Client: The target is the energy transducer TonB from Gemmatimonas sp.

Target sequence: MPDERPQMLNDDLPFRYPVAMYQRKVQGNVILRLFVDADGRVVPDSIRIAEPSGHAALDSAALAGASQLRFRPARLRGTPMAVVLRYPVHFRHPQGAPLPADSL

Starting minibinder: GEPYIRAVRKIEGDKVYILVYLVDENGKEKLIKKYEVSKSELGVDDDELKNPNAILYNFFLALRRKGLPEYFAGPFGEPEIED

Here is the predicted structure of the unmutated complex.
Amino acid sequence: MPDERPQMLNDDLPFRYPVAMYQRKVQGNVILRLFVDADGRVVPDSIRIAEPSGHAALDSAALAGASQLRFRPARLRGTPMAVVLRYPVHFRHPQGAPLPADSL
Amino acid sequence: GEPYIRAVRKIEGDKVYILVYLVDENGKEKLIKKYEVSKSELGVDDDELKNPNAILYNFFLALRRKGLPEYFAGPFGEPEIED
């Protein structure tokens, strides 16, 4: 188990909310499963939807964004190591109702 | 390309902003929403400020607590290392 978590290096959020979905106030949660190697790179063929949102367009946007993620890798006692992440992507609209995942 | 919505975080002193842009098919950006909270309202440390997931999730919670239930696209919550 690593003692340092992966840290995102991206300055911008790589996930793009499709305008058609945003205009319709369609919201969703996508949980991705990613393999992040010891160099902090997401292995593209490893990207999976672990939990779909129920909306194909949001799922596709999450998959596309995941390929653009970059990380400072996880480490164990200073040595970089590969990890598998469950990575949440939440598509929310300012006027949308709270989703169950938003409960405190 | 196809138009989309994107969000950008911006940190200035004690303030954290989320800027929401509409990007048209030509790549031209228009700011459509700006959210602001203080770092103290987020309840995150300086290392977490570098993590977009921690910022967006805590930003959402802070807005909800202030009675401003405004949401935006992007990751929030903490990625979990799978055992």

Consultant: None of these binders has been made or tested, so every structure and outcome here is a prediction.

Client: What does Glu82Met do in the binder's tail?

Consultant: It scores level with the starting baseline, which stays. Methionine gives up a salt bridge to target Arg33 but lies against Leu85 and Arg86, perhaps an even trade. The backbone hydrogen bond to target Val84 survives.

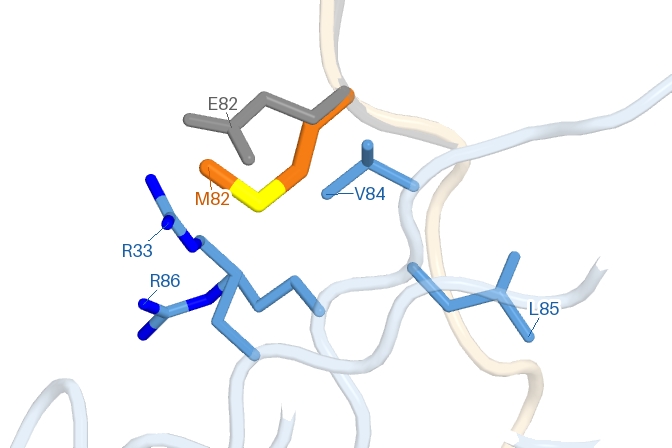
Glu82Met, with the old side chain gray, the new one orange, and target Arg33, Val84, Leu85 and Arg86 blue. Each close-up shows one of several predicted models, with close polar atoms joined by dashes; a bond that most other predictions lack is treated as absent in the text.

Client: And Pro79Leu, in the same tail?

Consultant: Predicted binding is about unchanged, so proline stays. Leucine keeps the contacts with target Arg5, Leu85 and Tyr87 and also reaches target Phe71, without evident benefit.

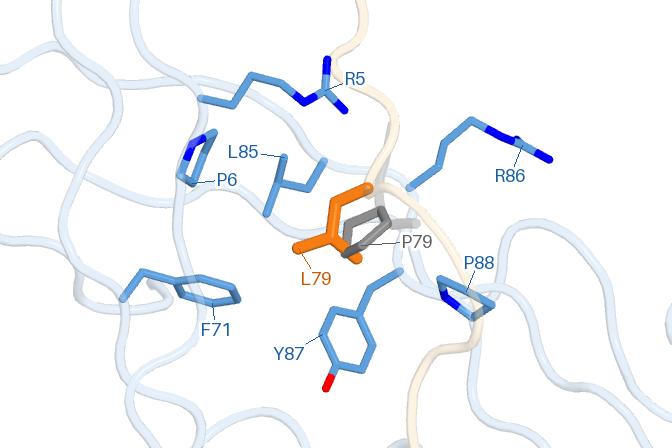
Pro79Leu beside target Arg5, Phe71, Leu85 and Tyr87.

Client: What about Phe76Asn in strand 4?

Consultant: It ties with the baseline and is dropped. Both residues rest against target His90 and hydrogen-bond to it, so the ring seems dispensable in this arrangement.

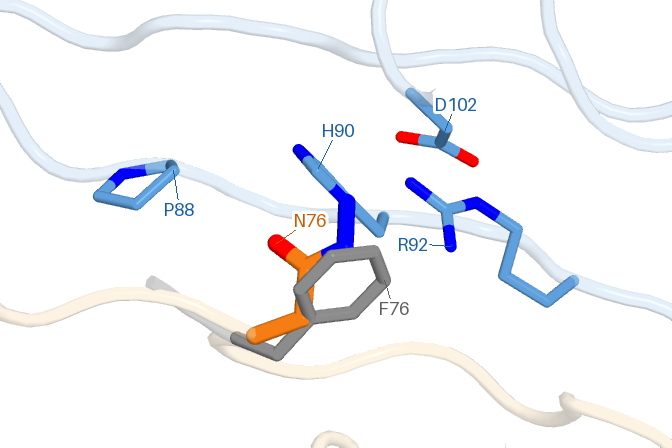
Phe76Asn near target His90 and Arg92.

Client: Ala7Gln, in strand 1?

Consultant: This design scores above the baseline and replaces it. Alanine only grazes target Leu13, and glutamine only grazes Asp12 and Leu13, so the contacts leave the gain unexplained.

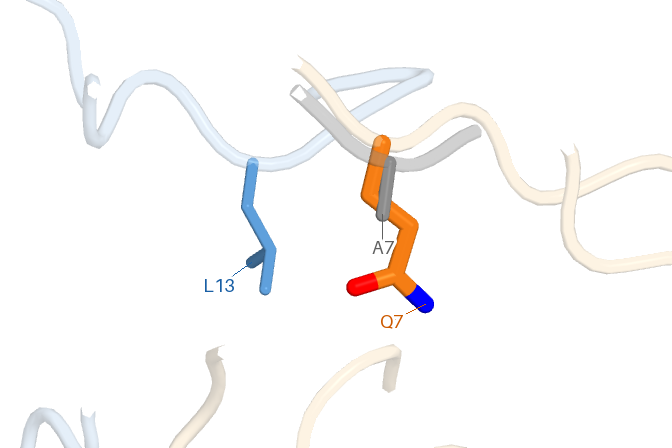
Ala7Gln beside target Leu13.

Client: How does Phe60Asn in helix 1 fare?

Consultant: It scores about the same, and phenylalanine stays. Asparagine loses the contact with target Arg92 and finds no lasting substitute, suggesting that contact contributes little.

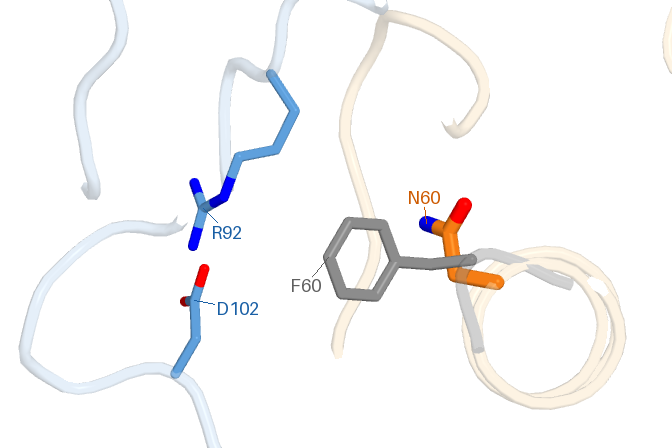
Phe60Asn with target Arg92 and Asp102.

Client: And the loop mutation Tyr71Arg?

Consultant: It is expected to be a stronger binder and becomes the baseline. Tyrosine only brushes target Arg92, and arginine has no stable partner. The binder shifts, however, bringing its Arg9 into a salt bridge with target Asp11 and its Tyr35 against target Pro94, so the benefit may be indirect.

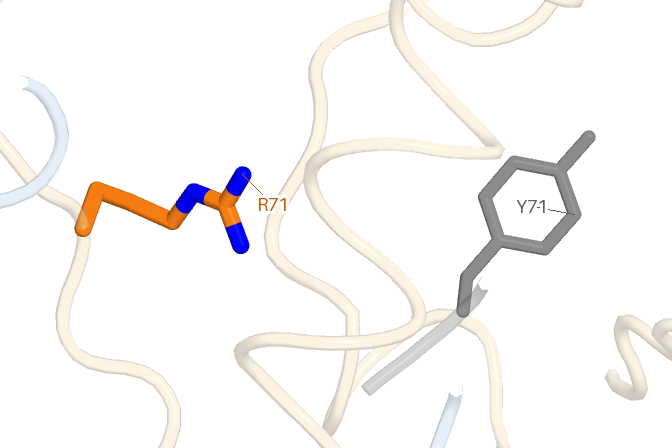
Tyr71Arg, with the old binder overlaid on the new pose and no target residue near enough to draw.

Client: What about Arg9Lys + Pro52Asn + Glu78Ile, in strand 1, helix 1 and the tail?

Consultant: Together they score far above the baseline, and all are kept. Where proline rests on target Met8 and Leu13, Asn52 hydrogen-bonds to the target backbone at Met8, Leu9 and Asn10, and to Asp11. Unlike proline, asparagine offers backbone and side-chain donors to this loop. Binder Lys9 retains the Asp11 salt bridge, while position 78 remains peripheral. The pose also shifts, pairing the binder's backbone with target Leu13 and Val19. No single mutation can take the credit.

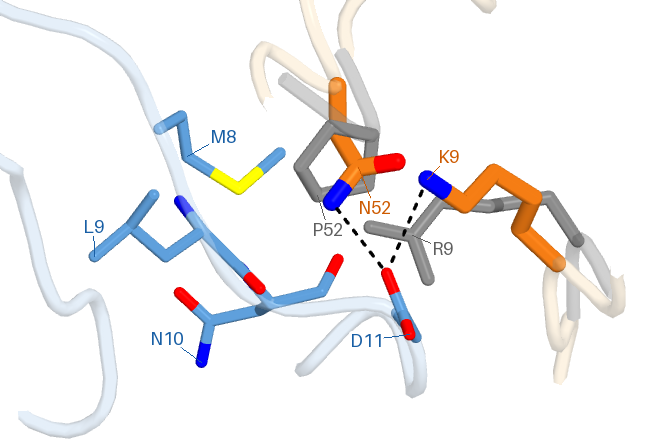
Pro52Asn + Arg9Lys by target Met8, Leu9, Asn10 and Asp11, with the old binder overlaid on the new pose.

Client: Val8Lys, in strand 1?

Consultant: A weaker binder is expected, so valine stays. Either residue touches target Asp12, but with lysine the binder's neighboring Gln7 and Lys9 lose their backbone bonds to target Leu13 and Asp11. A nearby opposite charge is apparently not enough.

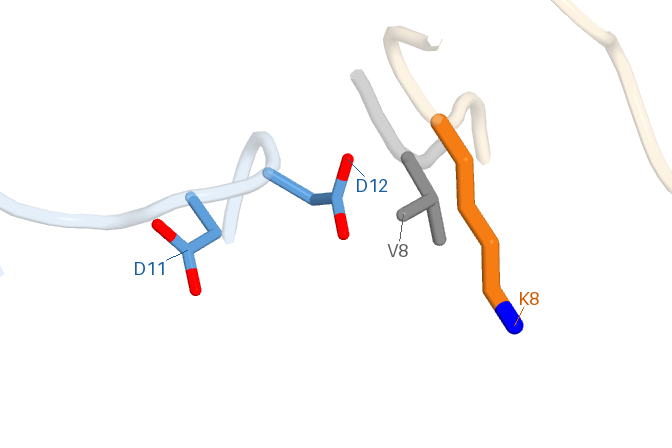
Val8Lys beside target Asp11 and Asp12.

Client: And Arg6His + Gln7Phe + Phe76Trp, in strands 1 and 4?

Consultant: That scores far below the baseline and is discarded. His6 trades the salt bridge with target Asp12 for a hydrogen bond, and Phe7 leaves target Leu13 for Tyr17. Trp76 gains a backbone bond to target His90, but those to Asp11, Leu13 and Val19 disappear. Disrupted pairing along strand 1 is a plausible cause.

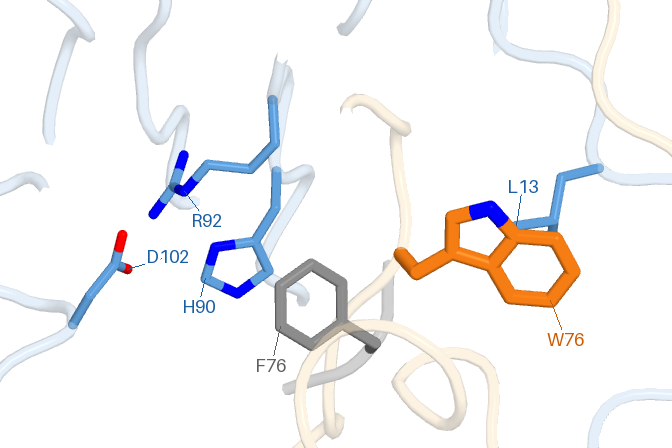
Phe76Trp with target Leu13, His90 and Arg92.

Client: What of Arg6Tyr + Tyr35Glu + Arg71Tyr, in strand 1, strand 3 and a loop?

Consultant: It is expected to be a far weaker binder, and the baseline stands. The design removes the arginine that pairs with target Asp12 and reverses the favorable Tyr71Arg, while Tyr35 only skims target Pro94 beforehand. The new complex cannot be placed reliably, so its contacts are unknown.

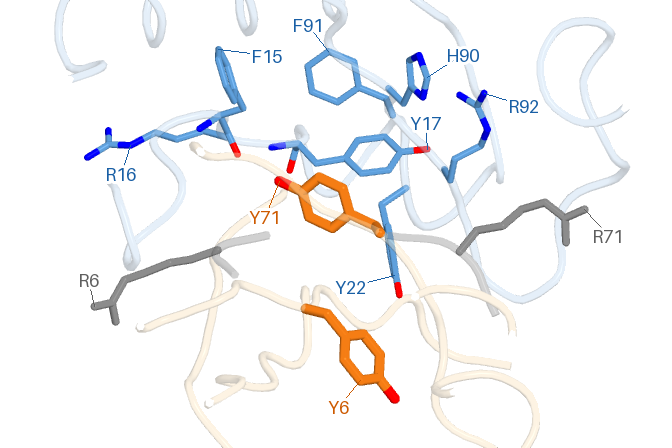
Arg71Tyr + Arg6Tyr overlaid on the earlier pose, near target Arg16, Tyr17, Tyr22 and Arg92.

Client: Tyr4Arg, in strand 1?

Consultant: It scores far below the baseline, so tyrosine remains. Arginine still lies against target Arg16 but loses tyrosine's hydrogen bond to it. Bringing two positive charges together probably adds a penalty.

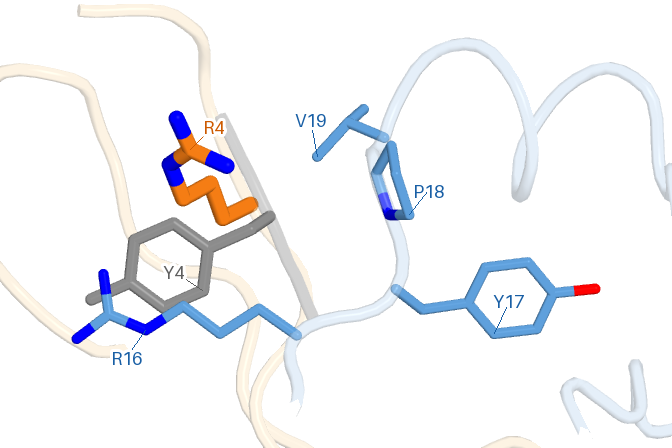
Tyr4Arg beside target Arg16 and Tyr17.

Client: And Pro3Ala, in the loop just before it?

Consultant: Expect a much weaker binder, so proline stays. Alanine preserves the backbone bond and packing with target Val19, although binder Ile5 loses its own Val19 contact. Proline's rigidity may help position the strand, but the local contacts hardly explain so large a drop.

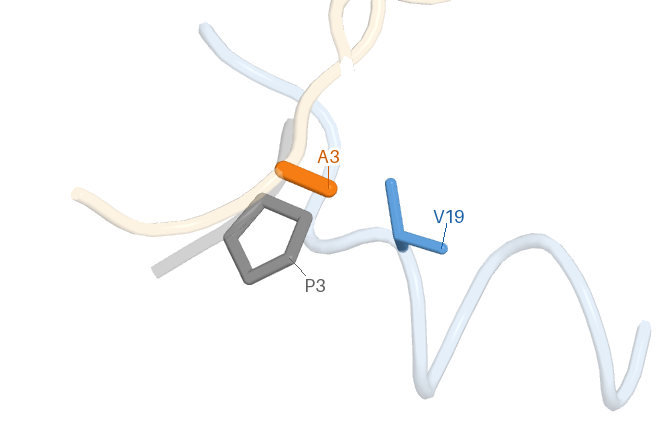
Pro3Ala against target Val19.

Client: What does Asn51Asp do, in the loop before helix 1?

Consultant: It scores above the baseline and is carried forward. Both residues touch target Gln7 and hydrogen-bond to the Met8 backbone. The gain may arise nearby, where binder Asp47 now bonds to target Gln7 and binder Asn53 meets target Met8.

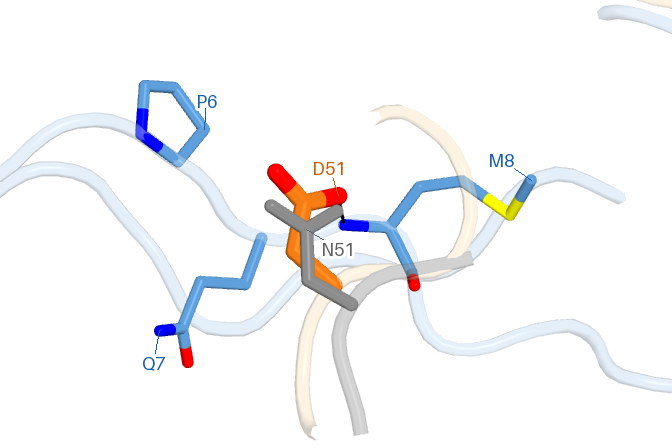
Asn51Asp with target Pro6, Gln7 and Met8.

Client: Ala73Pro, in the loop before strand 4?

Consultant: No real change is predicted, and the baseline holds. Proline gives up alanine's packing with target Tyr17 and Phe91, and binder Gly74 loses its backbone bond to target His90. New contacts, such as binder Leu22 on target Val19, may compensate.

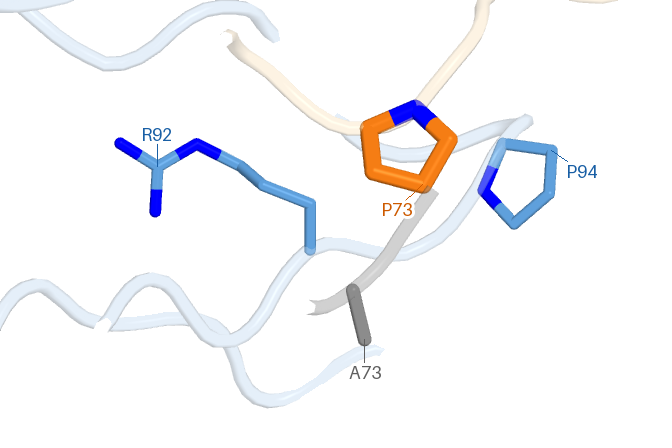
Ala73Pro near target Arg92 and Pro94, with the old binder overlaid on the new pose.

Client: How does Val8Lys fare on this baseline?

Consultant: It scores below this one too and is dropped. Valine sits against target Asp12, whereas lysine scarcely reaches Asp11 or Asp12. Valine's preference for strands could account for both results.

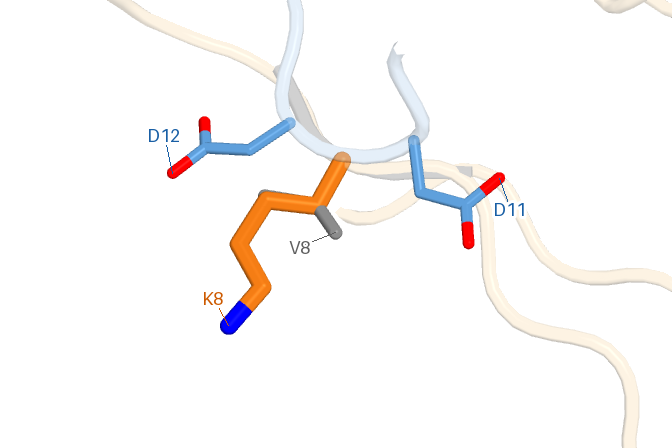
Val8Lys near target Asp11 and Asp12.

Client: And Pro75Lys + Phe76Val + Asp83Arg, in strand 4 and the tail?

Consultant: This design is expected to be a far weaker binder and is set aside. Position 75 lets go of target Phe15 and Tyr87, and position 76 of target His90 and Arg92, while Arg83 settles against target Met1. The binder shifts and loses backbone pairing with target Leu13 and Val19, so the damage appears to spread beyond strand 4.

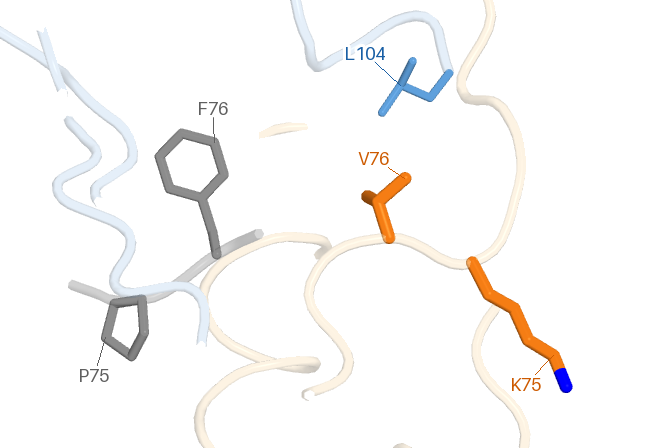
Pro75Lys + Phe76Val with target Leu104, the old binder overlaid on the new pose.

Client: Ile81Leu, in the tail?

Consultant: It scores on a par with the baseline, so isoleucine stays. Leucine covers the same target patch of Met1, Pro2, Pro6 and Val83 and adds Leu85. Either branched hydrophobic side chain seems to suit it.

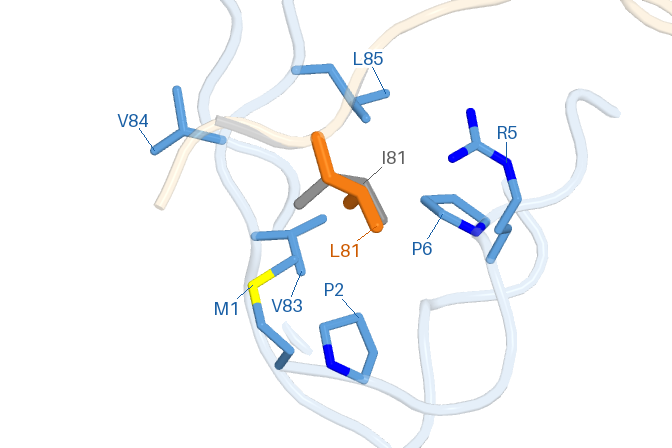
Ile81Leu among target Met1, Pro2, Pro6, Val83 and Leu85.

Client: What about Ala73Pro + Gly74Ile + Pro75Lys, running into strand 4?

Consultant: The combination is expected to be a stronger binder and is kept. Pro73 meets target Tyr17 and Tyr22 and bonds to the Arg92 backbone. Lys75 takes over Gly74's backbone bond to target His90, which proline, lacking an amide hydrogen, may be less able to do. Ile74 fits against target Leu13, Phe15 and Phe91, and binder Phe76 now reaches target Met8 and Leu13.

Better coverage of this hydrophobic surface may explain the gain. Since Ala73Pro is neutral alone and Pro75Lys also appears in a much poorer design, context seems to matter, and nothing isolates Gly74Ile.

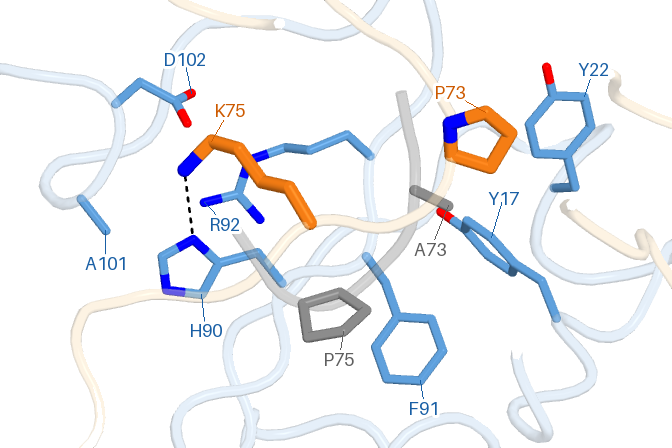
Pro75Lys + Ala73Pro with target Tyr17, Tyr22, His90 and Arg92.

Client: Which design is best overall?

Consultant: That one, which scores far above the start and has a confidently predicted interface. It carries Ala7Gln + Arg9Lys + Asn51Asp + Pro52Asn + Tyr71Arg + Ala73Pro + Gly74Ile + Pro75Lys + Glu78Ile.

Its sequence: GEPYIRQVKKIEGDKVYILVYLVDENGKEKLIKKYEVSKSELGVDDDELKDNNAILYNFFLALRRKGLPERFPIKFGIPEIED

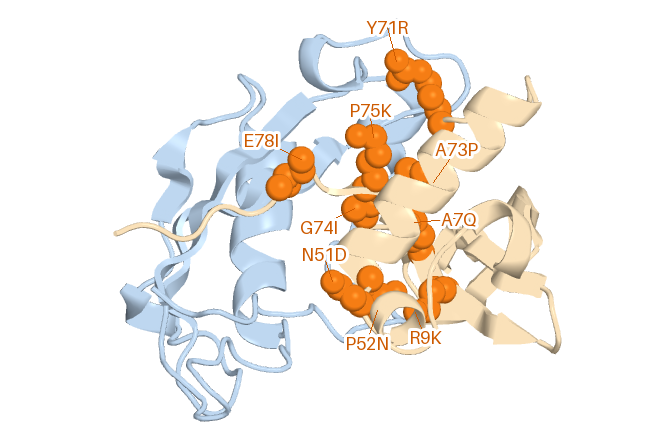
The final complex, with the target pale blue, the binder pale orange and the mutated side chains as orange spheres.

Client: So what does this target want from a binder?

Consultant: The predictions favor backbone pairing supported by suitable side chains. Binder residues 3 to 9 follow the target loop between Asp11 and Val19, with rigid Pro3, hydrogen-bonding Tyr4, hydrophobic Ile5 and Val8, and positive charges at 6 and 9 facing target Asp12 and Asp11. Small polar residues at binder positions 51 and 52 bond to the backbone around target Met8.

Binder residues 73 to 82 pair with the target from Val84 to Arg92, while binder Ile74, Phe76 and Ile81 cover hydrophobic patches. Arginine is preferred to tyrosine at binder position 71, and in the best design it forms a salt bridge with target Asp102.

Binder positions 60, 79, 81 and 82 tolerate the substitutions tried. The predictions disfavor arginine facing target Arg16, alanine at binder position 3, lysine at 8, and combinations that remove binder Arg6 or pull strand 4 off the target.